The target was a GAF domain-containing protein from Terriglobia.

Target sequence: MSRVKELEQRLEHTEQQLRLLQKISRFMVRDLSLAGVLEDVVSLVVEFMECDSCLLYLRQDQELVLCASNNPQPQTIGQVRLKLGEGLTGWVAHECRLLSISREAYLDPRFKHFHDLPEDAYEAFLSAPVIGRNRVTGVINVQHREPHFHSGGEMELLTTVGEQIGCLVALANHQVPDLVMTSARER

Starting minibinder sequence: SKEEEALKEFEEMLENFIENGVSEEDSRKEMDKFVKKLEKEGFSPFFIGRLELYFFFFIYFQFR

Here is the predicted structure of the unmutated complex.
Amino acid sequence: MSRVKELEQRLEHTEQQLRLLQKISRFMVRDLSLAGVLEDVVSLVVEFMECDSCLLYLRQDQELVLCASNNPQPQTIGQVRLKLGEGLTGWVAHECRLLSISREAYLDPRFKHFHDLPEDAYEAFLSAPVIGRNRVTGVINVQHREPHFHSGGEMELLTTVGEQIGCLVALANHQVPDLVMTSARER
Amino acid sequence: SKEEEALKEFEEMLENFIENGVSEEDSRKEMDKFVKKLEKEGFSPFFIGRLELYFFFFIYFQFR
């Protein structure tokens, strides 16, 4: 590798490190809610995976409720609801298994159109269960408009994020029930 | 507040890891010490969990 190419790679890496620290720094706001933390996680996932869409659902009884999105349509948060087992997202929740589709996700037999979600605009779909206290408590989805091969690193990232969110939600429910209510608009 | 001070300490710790090229193993050891310190000082598990989540993203980016 040439010296110039090596220096360019180090500069890019340093700039990305600074962007990460800047995002962490904005969390210095006192009383940051669970909803705010979930929005931040979605933003970080979009940045690291360079995806076009990231949707986070939390489970409420037999439904999955959209709680965070990088999409600027706030009317969907707390309003979009999916049943367990319904569509690709419901399948992930029901089976408690990562799902990776590299292209034509809208042709998968499990795919289902949901009225308020333009999921048929995306080719690739990567989804992991959110797991708290050894049970599925949500689902996190990542979508690309173009076909996309999901690397082992990307699958590991999303799997781990799902586990971390599940743990954090469980902690929020234990200490401050209102944080979960604000995030999910539950009950 | 104590939480603002802890966040500042957390940020400084991460900056030090970048500036000094601290290995993943040593970074994790320092984070473990930091978490134990915060536990002894009575910080909530939710606050600590937030820091651990952000540390996960830091490690993923720094060493991937």
């Amino acid at each position: 590798m040439s010296r110039v190419k090596e220096l360019e790679q180090r500069l890019e890496h340093t700039e990305q490190q600074l962007r990460l620290l800047q995002k962490i720094s904005r969390f210095m706001v006192r009383d940051l809610s669970l909803a705010g933390v979930l929005e931040d996680v979605v933003s970080l996932v979009v940045e690291f995976m360079e995806c076009d869409s990231c949707l986070l659902y939390l489970r409420q009884d037999q439904e999955l409720v959209l709680c965070a999105s990088n999409n600027p349509q706030p009317q969907t948060i707390g309003q979009v609801r999916l049943k367990l087992g319904e569509g690709l997202t419901g399948w992930v929740a029901h089976e408690c298994r990562l799902l990776s589709i590299s292209r034509e996700a809208y042709l998968d037999p499990r795919f289902k159109h949901f009225h308020d979600l333009p999921e048929d605009a995306y080719e690739a779909f990567l989804s992991a269960p959110v797991i708290g206290r050894n049970r599925v408590t949500g689902v996190i989805n990542v979508q690309h408009r173009e076909p996309h091969f999901h690397s082992g690193g990307e699958m590991e990232l999303l799997t781990t994020v799902g586990e971390q969110i599940g743990c954090l939600v469980a902690l929020a429910n234990h200490q401050v029930p209102d944080l979960v209510m604000t995030s999910a608009r539950e009950r | 507040s104590k939480e603002e001070e802890a966040l500042k300490e957390f940020e400084e710790m991460l900056e030090n890891f970048i500036e000094n090229g601290v290995s993943e193993e040593d970074s994790r050891k320092e984070m473990d010490k930091f978490v134990k310190k915060l536990e002894k000082e009575g910080f909530s598990p939710f606050f600590i969990g937030r820091l651990e989540l952000y540390f996960f993203f830091f490690i993923y980016f720094q060493f991937r």

All structures and binding effects described here were predicted by computation, not measured in experiments.

The first variant made P45D in the binder's third helix, where proline touched target L171. Predicted binding was essentially unchanged, and the starting design was retained. Aspartate still reached L171, suggesting that this contact did not require the proline ring.

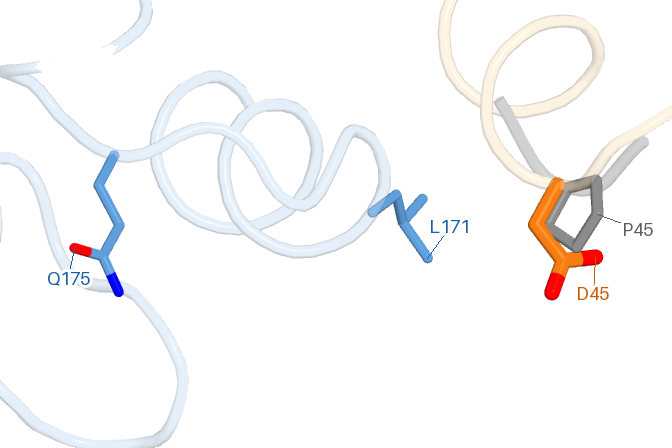
P45D beside target L171 and Q175, with the old side chain gray, the new one orange and target residues blue. Dashes in these pictures mark polar contacts in a single prediction; the text goes by what most predictions agree on, which may be fewer bonds.

Next came L14I and E15F in the first helix, both at residues touching target L21, with Y54M in the third, where tyrosine met target I24, F27 and L44. The result was a predicted loss, and the mutations were dropped. The binder could not be placed reliably, so no contacts explained the loss.

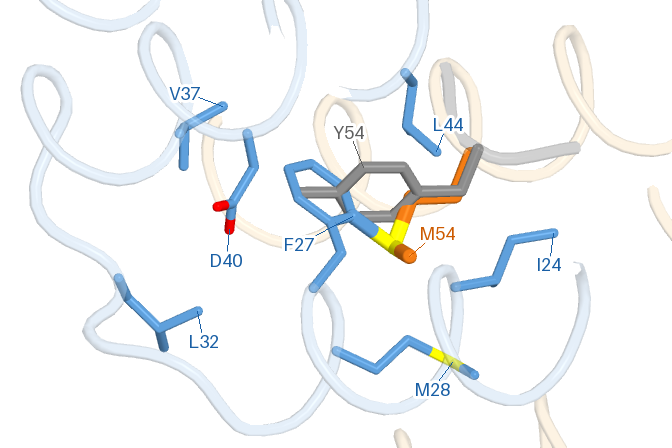
Y54M among target residues including I24, F27 and L44.

Y54M was then combined with L7I and Y60A; binder L7 had rested against target M28, and Y60 against target F48 and L157. A large predicted gain made this the best design so far. I7 kept M28, M54 kept I24 and L44, and A60 kept only F48. Trimming two bulky rings may have let the helix sit better, but no mutation was tested alone.

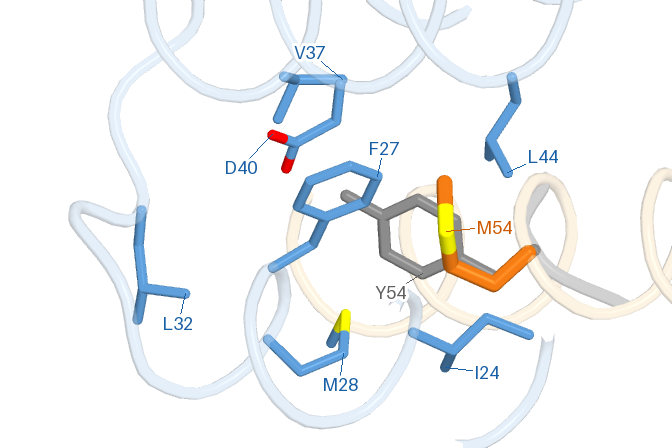
Y54M with nearby target I24, F27, M28 and L44.

On that background, F58H replaced a third-helix ring lying against target L20. The prediction hardly moved, so F58 stayed. Histidine made no lasting target contact, and binder Q62 lost its hydrogen bond to target Q17, suggesting that neither interaction was essential.

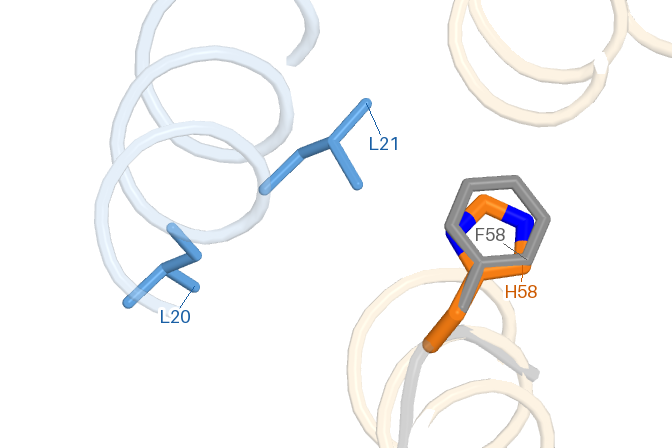
F58H near target L20 and L21.

Another variant combined F10R, F56Y and F58V. Binder F10 had touched target I24, F56 had covered target L157, T160 and V161, and F58 had met target L20. The set was discarded after a large predicted loss. Its binding geometry was uncertain, though placing a charge or a hydroxyl against largely nonpolar surface could have been costly.

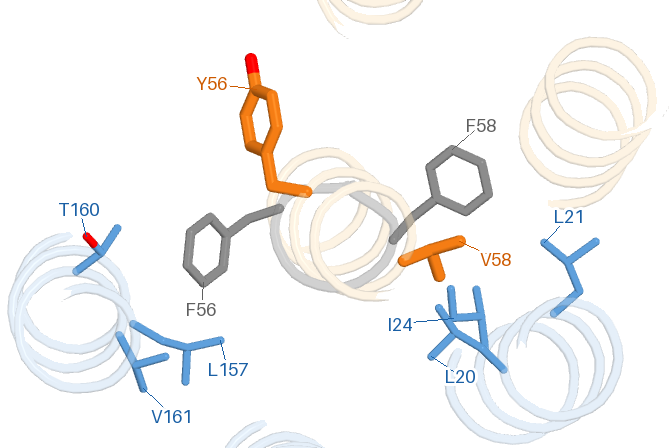
F56Y and F58V, overlaid on the earlier design's pose, near target L20, L157, T160 and V161.

L14V and E15D shortened two binder residues beside target L21, which E15 only grazed, while F61I replaced a ring contacting target L20, E47 and F48. This brought a large predicted loss and was not kept. V14 and D15 now brushed target S25, and I61 met target L20, L21, I24 and F48. Binder E11, I18 and M54 lost interactions with target S25, Q17 and L44, respectively. Such scattered changes suggested that the binder had shifted.

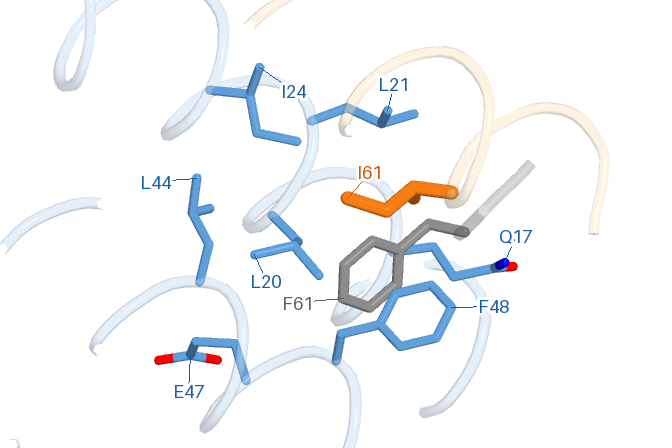
F61I among target residues including L20, L21, I24 and F48.

L51M altered a third-helix leucine that touched target M28. It gave a predicted gain and joined the best design so far. Methionine kept that contact, and neighbouring binder R50 gained a hydrogen bond to the M28 backbone. The flexible, unbranched side chain may have allowed a closer fit.

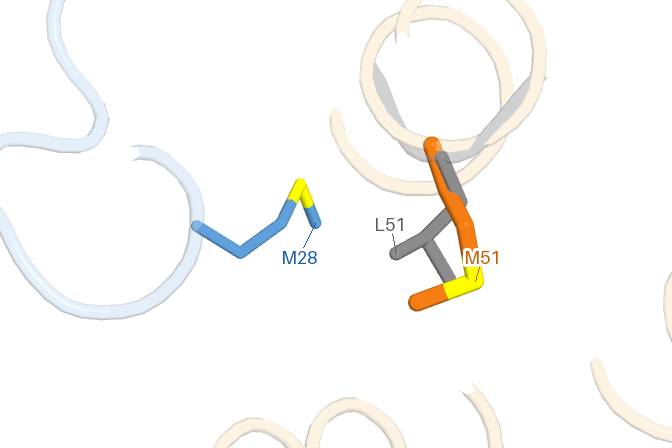
L51M beside target M28.

R50D reversed the charge of that arginine, which hydrogen-bonded to the backbone of target F27 and M28 and lay along M28, L32 and V37. A large predicted loss followed, and arginine stayed. No dependable pose emerged, but aspartate cannot donate side-chain hydrogen bonds to backbone carbonyls and was probably too short to cover the nonpolar residues.

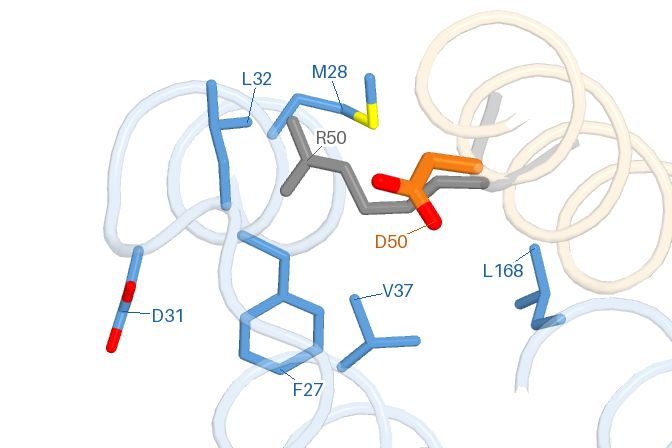
R50D, overlaid on the earlier design's pose, near target F27, M28, L32 and V37.

R50K exchanged the same backbone-binding arginine for lysine. Predicted binding held level, and the mutation was not adopted. Lysine bonded to the target F27 backbone and still touched M28, L32 and V37, so a long, positively charged donor seemed sufficient.

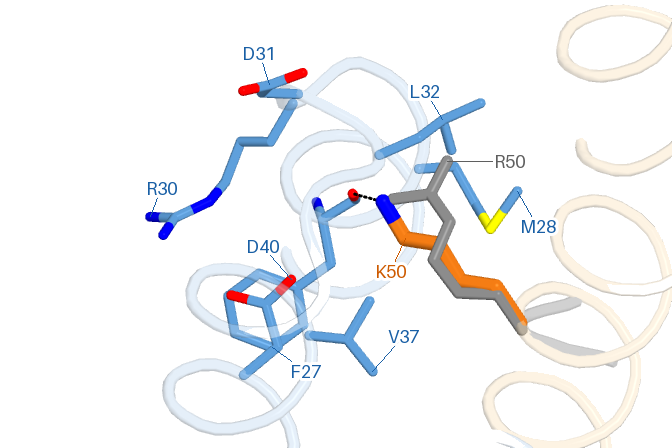
R50K near target F27, M28, L32 and V37.

R50K was next paired with E39R, at a second-helix position with no persistent target contact. Again there was no appreciable predicted change, and the best design so far stood. K50 bonded to the backbone of target F27 and D31 but left L32. R39 remained unengaged, which probably explained why this charge reversal was tolerated.

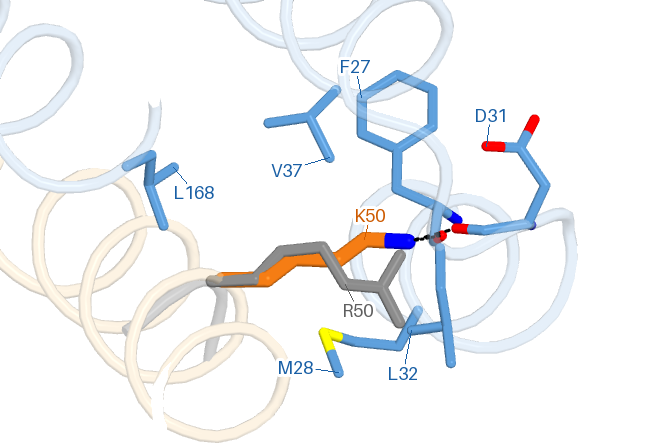
R50K with target F27, M28, D31 and V37.

F10V, F56W and R64G came together. Binder F10 had skimmed target I24, F56 had covered target L157, T160 and V161, and the terminal R64 had touched target F48 and bonded to its backbone. The variant showed a large predicted loss and was set aside. Its placement was unreliable; tryptophan may have crowded the site, but either of the other mutations could also have been responsible.

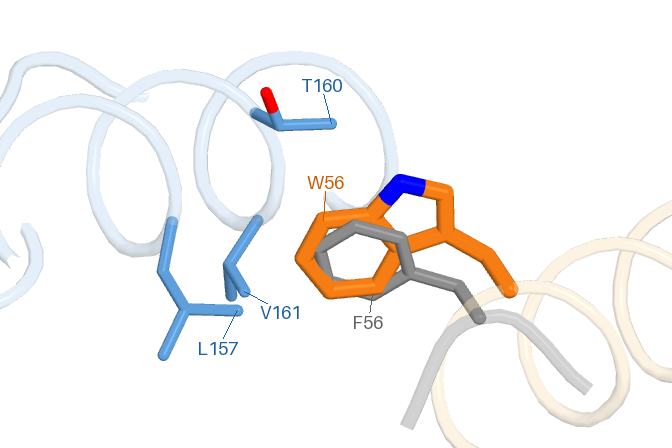
F56W beside target L157, T160 and V161.

E11I, at a first-helix glutamate hydrogen-bonded to target S25, was tried with R50K, at the arginine bonded to target F27 and M28. The pair produced a predicted gain and became the best design so far. I11 lay against target L21 and S25, K50 bonded to the backbone of target F27 and D31, and binder I18 lost contact with L21. Since R50K alone had been neutral, the added nonpolar contact from I11 was the likelier cause, although the two may have acted together.

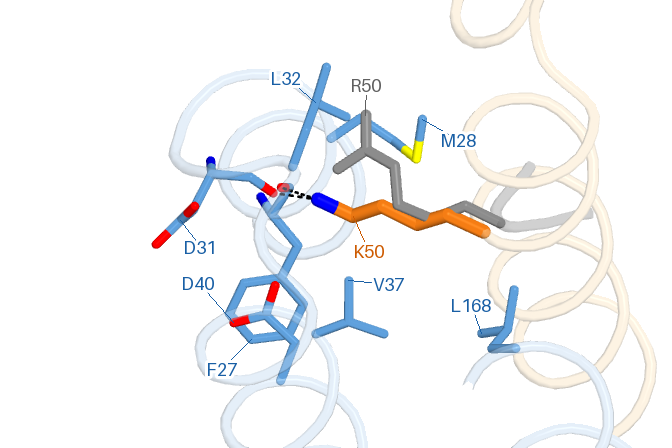
R50K amid target F27, M28, D31, L32 and V37.

F43I changed a binder loop residue that had no stable contact with the target. The outcome was a predicted loss, so F43 remained. Isoleucine made no stable contact either, leaving the result unexplained by the interface; the ring may have supported the binder's own fold.

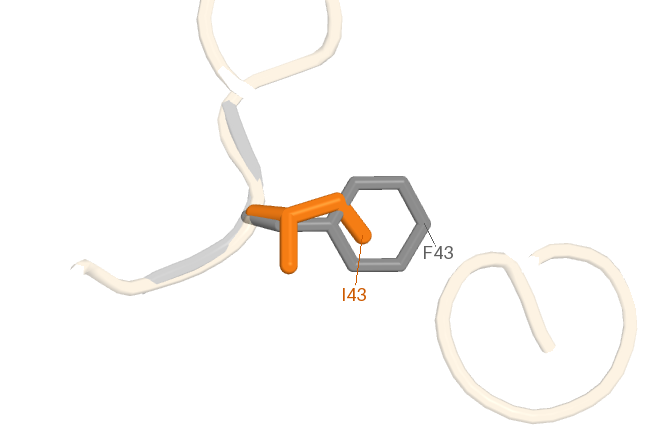
F43I, with no target residue close enough to draw.

L14D, P45S and A60L altered binder residues touching target L21, L171 and F48, respectively. Together they caused a large predicted loss, and none was kept. All three contacts survived, and L60 also reached target L157. However, binder F46 lost target V37, M54 lost target F27, and K50 traded its bond to target F27 for one to M28. A charge against nonpolar L21 or renewed bulk at position 60 could have disturbed the fit.

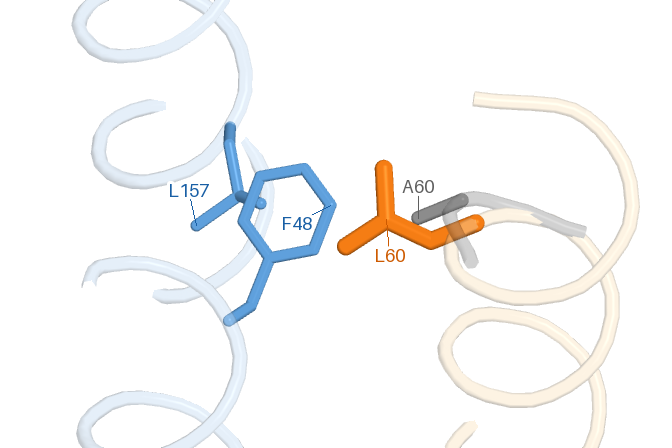
A60L beside target F48 and L157.

E52N removed a charge from a third-helix position without sustained target contact. It was neutral in the prediction and was not carried forward. Asparagine likewise stayed clear of the target, consistent with a minor role for this position.

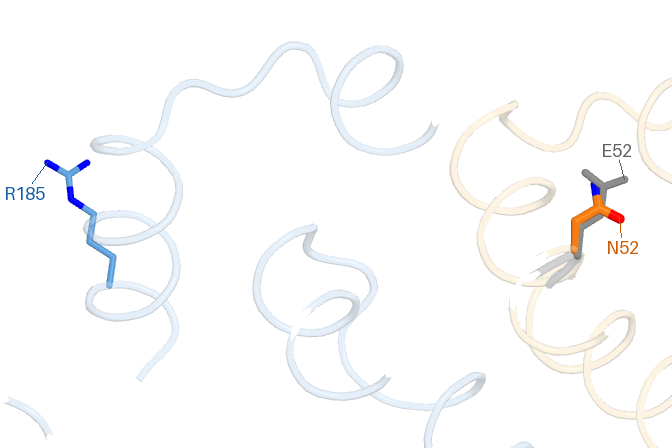
E52N with target R185.

The best design overall carried L7I, E11I, R50K, L51M, Y54M and Y60A. It showed a large predicted gain over the start and a confidently modelled interface.

Final sequence: SKEEEAIKEFIEMLENFIENGVSEEDSRKEMDKFVKKLEKEGFSPFFIGKMELMFFFFIAFQFR

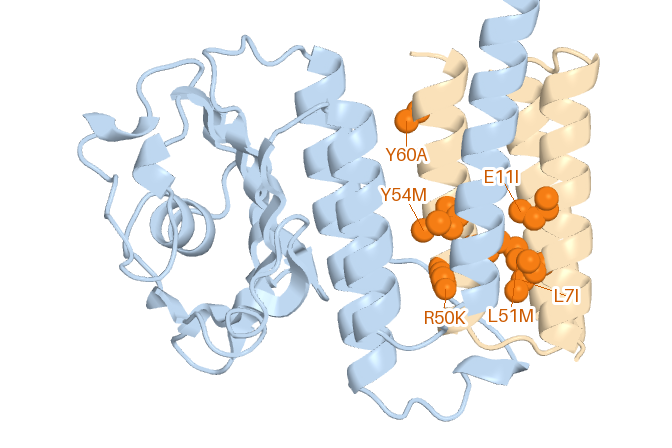
The final complex, with the target pale blue, the binder pale orange and side chains that differ from the start as orange spheres.

For this target, the predictions favored a mostly nonpolar binder face centred on the third helix. F46 covered the target patch around L34, V37, L168 and A172, while L53, F56 and F57 covered the surface around V41, L44, L157 and V161, and F61 met L20 and F48. Flexible methionine suited position 51, which joined F47 against target M28. Methionine at 54, a small residue at 60 and isoleucines at 7 and 11 were favored within combinations, with the first helix presenting aliphatic side chains to target L21 and M28. The clearest polar preference was for arginine or lysine at binder position 50, donating hydrogen bonds to the target backbone around F27.

The predictions argued against aspartate at binder position 50 and isoleucine in place of loop residue F43. They also favored leaving binder F10, L14 and F56 alone, since every variant that changed them gave a predicted loss, though always alongside other mutations.